Mutating a minibinder against the type-2 ice-structuring protein

The starting design is an 84-residue helical minibinder that rests its first two helices against the type-2 ice-structuring protein of Hemitripterus americanus. Every structure and binding effect described here is a computational prediction, not a measurement.

Target sequence: QRAPPNCPAGWQPLGDRCIYYETTAMTWALAETNCMKLGGHLASIHSQEEHSFIQTLNAGVVWIGGSACLQAGAWTWSDGTPMNFRSWCSTKPDDVLAACCMQMTAAADQCWDDLPCPASHKSVCAMTF

Starting binder: GMTKKEEDEYFFFIIASPFRASYKYLKKEGKSQEEIKEYAVEIFKAVKELGLVDKFIEYVKKEIKPLFEPKIYNDLLKWLKEVQ

Predicted complex (target, then binder):
């Protein structure tokens, strides 16, 4: 049976996904493990529609599920879904090995930037039903 | 559940490689080995909650030992064994 249409308390529906804005700032790795404890992963983003929805939840810097820490230039989502949509800020990613974790920036369009993984930021979790 | 291969890939992708990158970054920023160990401990606590401790102990012994001074490494390893 497919998961029920409603999301757990505190989570917002988006298609067949539930999205949660985690306001506690933490490092990228801790944010991912936090999302997993809640039943999901750091959010992957696969369309402008999904990107715009996540923007409605926050206006600042948030960790999302992208990482290139295994291999520079090879960005993948922590939930294992394909990297089939991109919304990088101009000139990004710059693929510095130490800055291999992905965030949505505080820019008006919340374009993506690569940042050092131990920086502490709020985050967005997602799960699929 | 995940297969053993999927668990290994997830651990390496999500935990090990971001930690290696973070170590280099924190060291370049002037953090002490003790401060970097504290970051490692926070990650390791989360790994325990996910049930990945056995894989983590192997990673610590193989990949993390060379990054730390022996005293700090031994403290970290002792902590990991105590929390099982």
């Amino acid at each position: 049976q497919r998961a029920p249409p409603n999301c757990p308390a505190g989570w917002q529906p988006l298609g067949d996904r539930c999205i949660y804005y985690e306001t506690t700032a933490m490092t990228w790795a801790l944010a991912e493990t936090n999302c997993m404890k809640l039943g999901g992963h750091l959010a992957s983003i696969h369309s402008q529609e999904e990107h715009s929805f996540i923007q409605t939840l926050n206006a600042g810097v948030v960790w999302i599920g992208g990482s290139a820490c295994l291999q520079a230039g090879a960005w993948t989502w922590s939930d294992g879904t394909p990297m089939n949509f991109r919304s990088w800020c101009s000139t990004k990613p710059d693929d510095v090995l130490a800055a291999c974790c992905m965030q949505m920036t505080a820019a008006a369009d919340q374009c993506w930037d690569d940042l050092p993984c131990p920086a502490s930021h709020k985050s967005v979790c997602a799960m699929t039903f | 559940g995940m297969t053993k291969k999927e668990e290994d890939e997830y651990f390496f992708f999500i935990i090990a490689s971001p930690f290696r990158a973070s170590y280099k970054y924190l060291k370049k920023e002037g953090k002490s080995q003790e401060e970097i160990k504290e970051y490692a401990v926070e990650i390791f606590k989360a790994v325990k909650e996910l049930g990945l401790v056995d894989k983590f102990i192997e990673y610590v012994k193989k990949e993390i030992k060379p990054l730390f001074e022996p005293k700090i490494y031994n403290d970290l390893l002792k902590w990991l064994k105590e929390v099982q």

On binder helix 1, Y10 hydrogen-bonds to target E32, I14 and P18 lie against target W28, and F12, F13 and S17 gather around target L70. Further along, binder S22, Y25 and L26 meet target P118. Helix 2 runs past target L30, T33 and M36, and its E49 forms a salt bridge with target K37. All mutations are in the binder, and each variant is compared with the parent sequence, meaning the best design so far.

In complex with the target, the F13->Q/A40->G variant is predicted to be affinity-neutral. Position 13 trades hydrophobic contact with target L70 for hydrogen bonds to target T76 and the W77 backbone, possibly an even exchange. Position 40, in helix 2, has no lasting target contact either way. Neither mutation is kept.

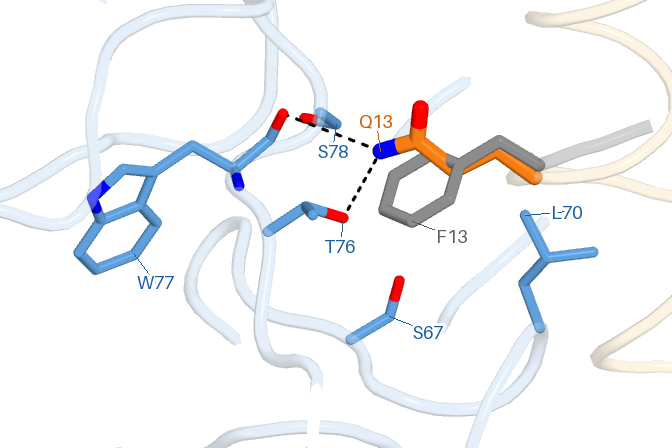
F13->Q near target S67, L70, T76, W77 and S78, with the old side chain gray, the new one orange and target residues blue. Dashes in these pictures mark polar contacts in a single prediction; a bond that most other predictions lack is treated as absent in the text.

For G1->S/E7->M, computed affinity points slightly down. Neither position, at the N-terminus or early in helix 1, engages the target before or after. Elsewhere, binder I14 loses target W28 and binder K28 gains target L97, but the contacts offer no clear cause. The parent sequence stays.

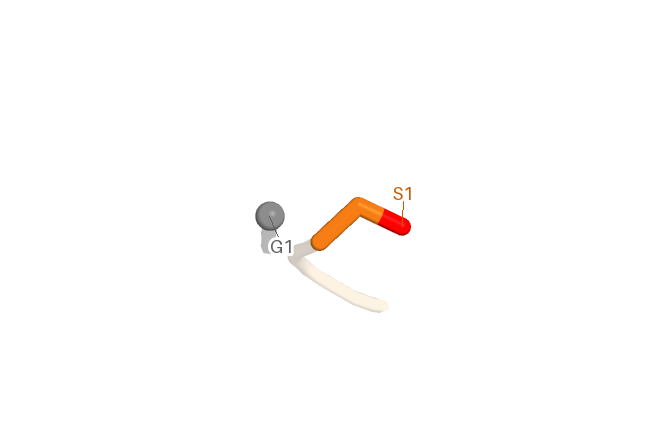
G1->S, with no target residue near enough to draw.

Checked in silico, P18->R looks like a large downgrade in predicted binding. The helix 1 proline sits against target W28 and C69, whereas the arginine cannot be placed reliably. A long, charged side chain probably fits poorly in this nonpolar spot, and the mutation is dropped.

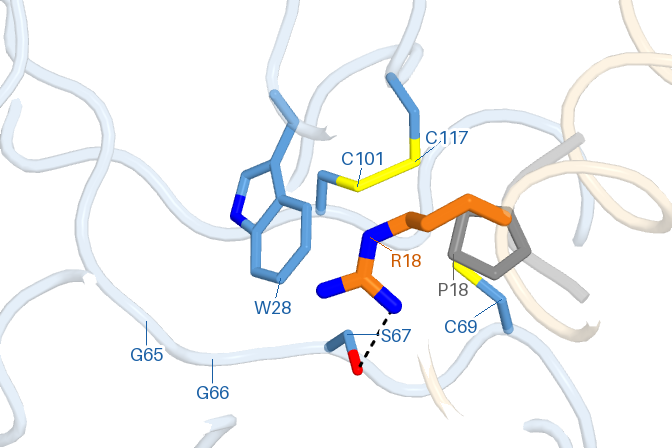
P18->R among target W28, S67, C69, C101 and C117.

The I14->V change is predicted to help binding slightly. Isoleucine reaches from helix 1 to target W28, E32 and S78, while valine, one carbon smaller, keeps only E32. Neighboring binder F13 gains contact with target W77, so the trim may let the helix settle a little differently. V14 enters the parent sequence.

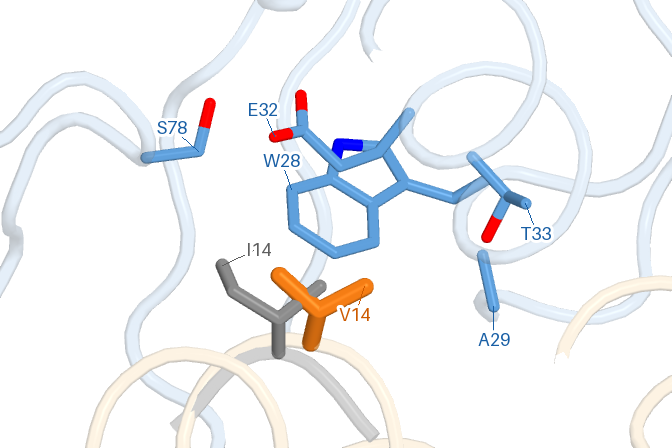
I14->V beside target W28, A29, E32, T33 and S78.

After F13->D/V14->I, modelled binding appears unchanged. In this parent sequence, F13 lies along target S67, T76, W77 and S78, while aspartate only grazes target S67 and L70. The restored isoleucine regains target W28 and S78. The aromatic ring seems dispensable, although the mutations could be offsetting each other. Neither is carried forward.

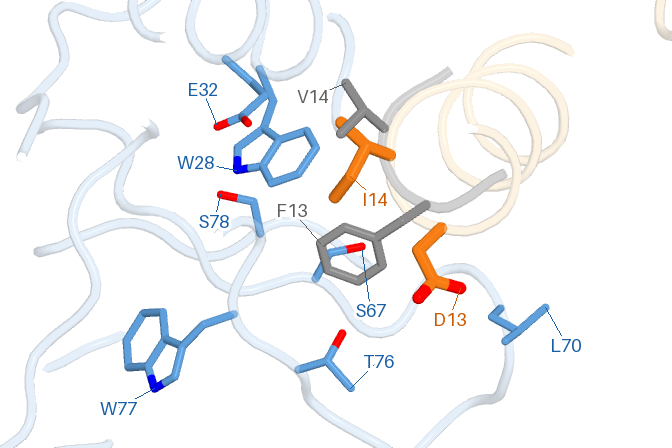
F13->D/V14->I with target W28, E32, S67, L70, T76, W77 and S78.

The Y25->V/E49->Q variant is predicted to reduce affinity for the target. On helix 1, valine retains target A98 and P116 but cannot reach P118 as tyrosine does. On helix 2, uncharged glutamine gives up the salt bridge and only brushes target K37. Either loss could matter, and the parent sequence keeps Y25 and E49.

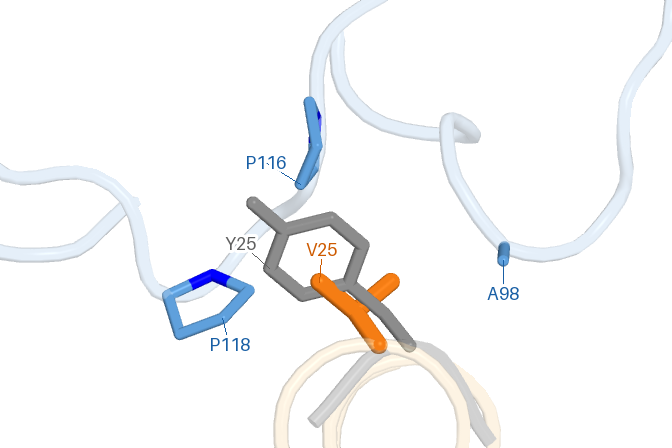
Y25->V facing target A98, P116 and P118.

With S17->W/E42->Y, computed affinity comes out flat. Tryptophan on helix 1 meets the same target C69 and L70 as serine, and tyrosine on helix 2 rests on target L30, which glutamate hardly reaches. Meanwhile, binder F13 loses target S67 and T76. The added bulk seems to redistribute contact without net benefit, and it is not kept.

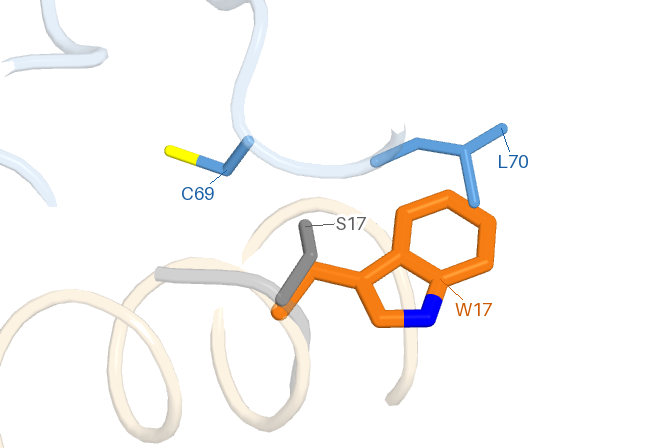
S17->W next to target C69 and L70.

In silico, S17->F/Y25->V looks like a wash. Phenylalanine keeps serine's contacts with target C69 and L70, and valine again loses target P118. Either the new ring compensates for that loss, or the earlier setback with Y25->V owes more to E49->Q; these pairs cannot settle which. The parent sequence stands.

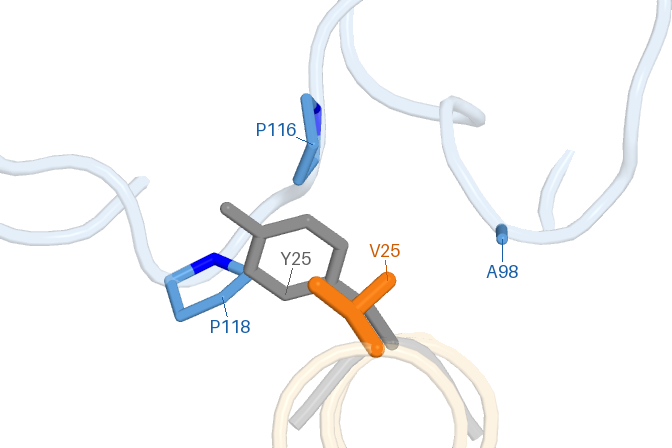
Y25->V alongside target A98, P116 and P118.

The F13->D/I64->K change is expected to help binding. Aspartate gives up the ring's contacts with target S67, T76, W77 and S78, and position 64, in helix 3, stays off the interface. Binder Y10 moves from target E32 and M36 to target S78 and G80, hydrogen-bonding to the W77 backbone there. Removing the ring may open that space, but neither mutation is tested alone, so neither gets sole credit. Both join the parent sequence.

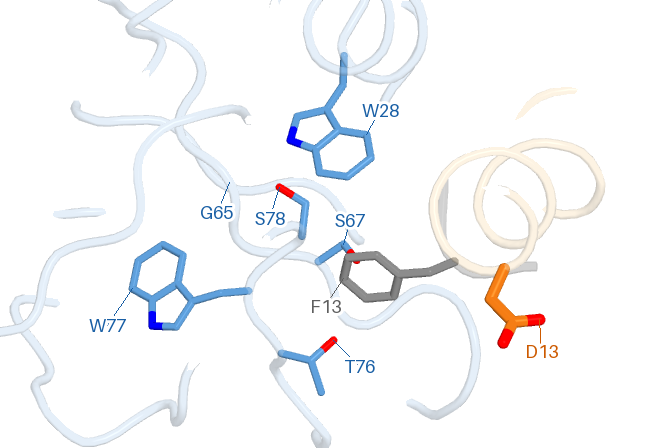
F13->D near target W28, S67, T76, W77 and S78.

Predicted binding after K24->L appears about the same. This helix 1 position makes no persistent target contact as either residue. Binder Y10 swings back to target E32 and M36 at no apparent cost, which cautions against crediting its placement for the previous gain. K24 stays.

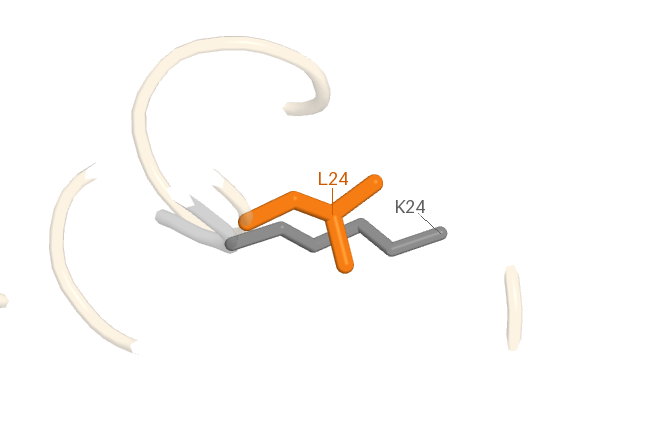
K24->L, with no target residue within drawing range.

For the modelled complex, L26->M/E42->D is an affinity-enhancing change. Methionine on helix 1 keeps leucine's contact with target P118. On helix 2, the shorter aspartate draws back from target L30, which glutamate touches in this parent sequence, and elsewhere binder D13 picks up target L70. Flexible methionine may fit the proline ring better, or withdrawing a carboxylate from a leucine may help. Both mutations are carried forward.

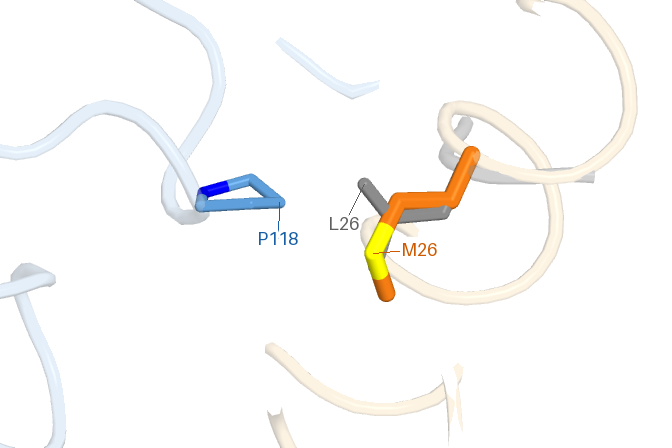
L26->M against target P118.

For S17->E/S22->E, computed affinity goes sharply down. On helix 1, E17 still meets target C69 and L70, while E22 extends beyond target P118 to A98, P116 and C117, hydrogen-bonding to the C117 backbone. The likely problem is the cost of stripping water from carboxylates against a mostly nonpolar surface, which extra contact need not repay. The blame cannot be divided, and both mutations are discarded.

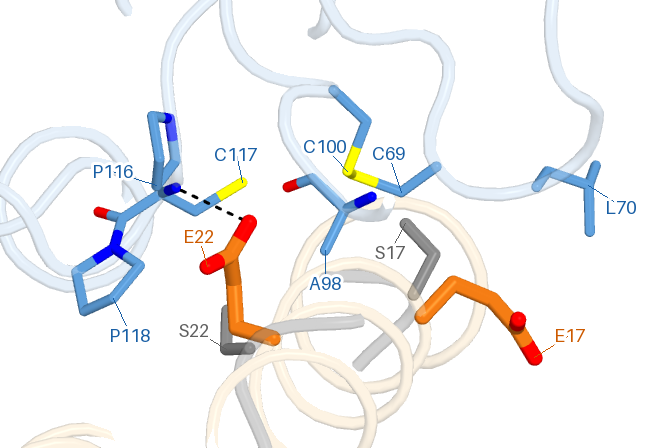
S17->E/S22->E with target C69, L70, A98, P116, C117 and P118.

Checked in silico, P18->V/L67->K looks like an upgrade in predicted binding. Valine touches the same target W28, C69 and C117 as the proline it replaces, and position 67, in helix 3, remains off the interface. Binder A21 gains target C69 and binder L50 gains target T33, while binder V14 loses target E32 and S78. Unlike arginine, valine stays compact and nonpolar, and it supplies the backbone NH that proline lacks, which may steady helix 1. The lysine could contribute too, and both are kept.

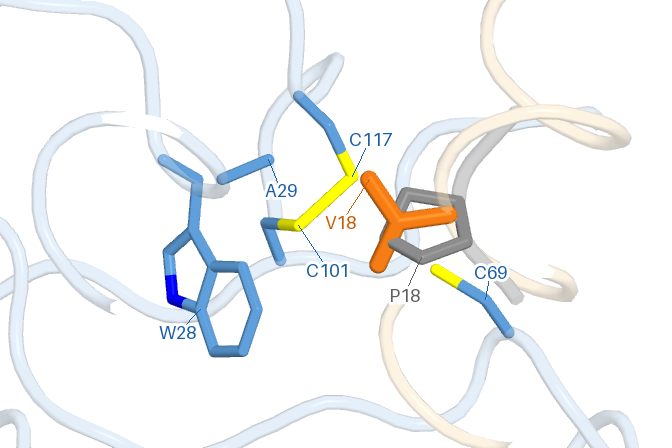
P18->V among target W28, A29, C69, C101 and C117.

The M26->W change is predicted to hurt binding slightly. Tryptophan lies on target P118 just as methionine does, and binder Y10 and V18 even gain contacts, including target T76 and C101 respectively. The contacts do not explain the dip, and M26 stays.

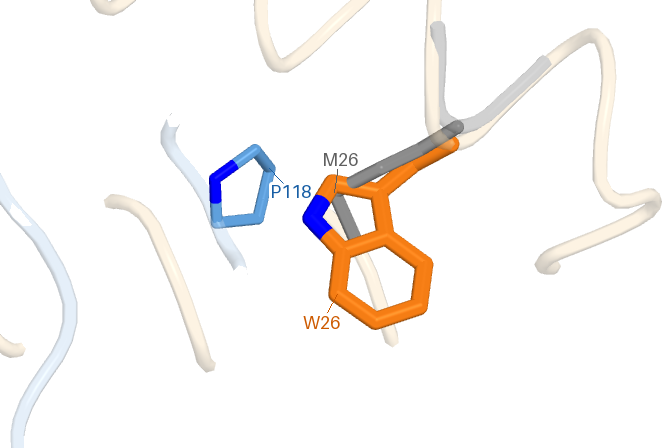
M26->W beside target P118.

The best design overall is the P18->V/L67->K variant, which carries F13->D/I14->V/P18->V/L26->M/E42->D/I64->K/L67->K relative to the start. It is predicted to bind far better than the starting design, with a confidently modelled interface.

Final binder: GMTKKEEDEYFFDVIASVFRASYKYMKKEGKSQEEIKEYAVDIFKAVKELGLVDKFIEYVKKEKKPKFEPKIYNDLLKWLKEVQ

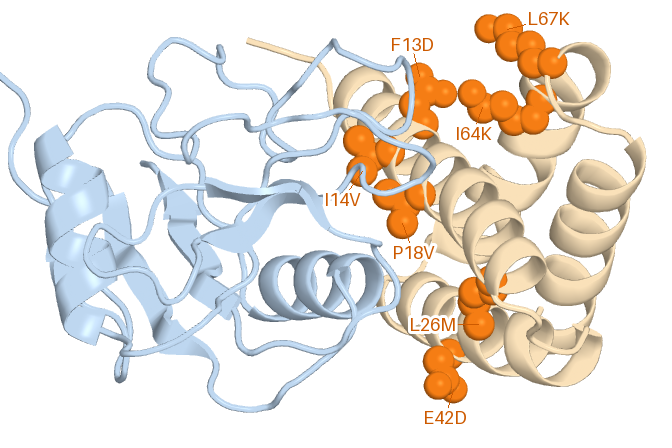
The whole final complex, with the target pale blue, the binder pale orange and side chains that differ from the start as orange spheres.

For this target, the predictions favor compact nonpolar side chains at binder positions 14 and 18, against target W28 and, for 18, the nearby cysteines. Around target P118 they favor a small S22 and a flexible M26, flanked by binder Y25 and Y39. Binder Y10 supplies a hydrogen bond, while F11, I43, A46 and L50 cover the target helix bearing L30, T33 and M36, though none of these binder positions is varied. An acid at binder 49, opposite target K37, looks worth keeping, while position 13 needs no ring and position 17 accepts serine or an aromatic. The predictions argue against arginine at 18, paired glutamates at 17 and 22 and, more mildly, tryptophan at 26.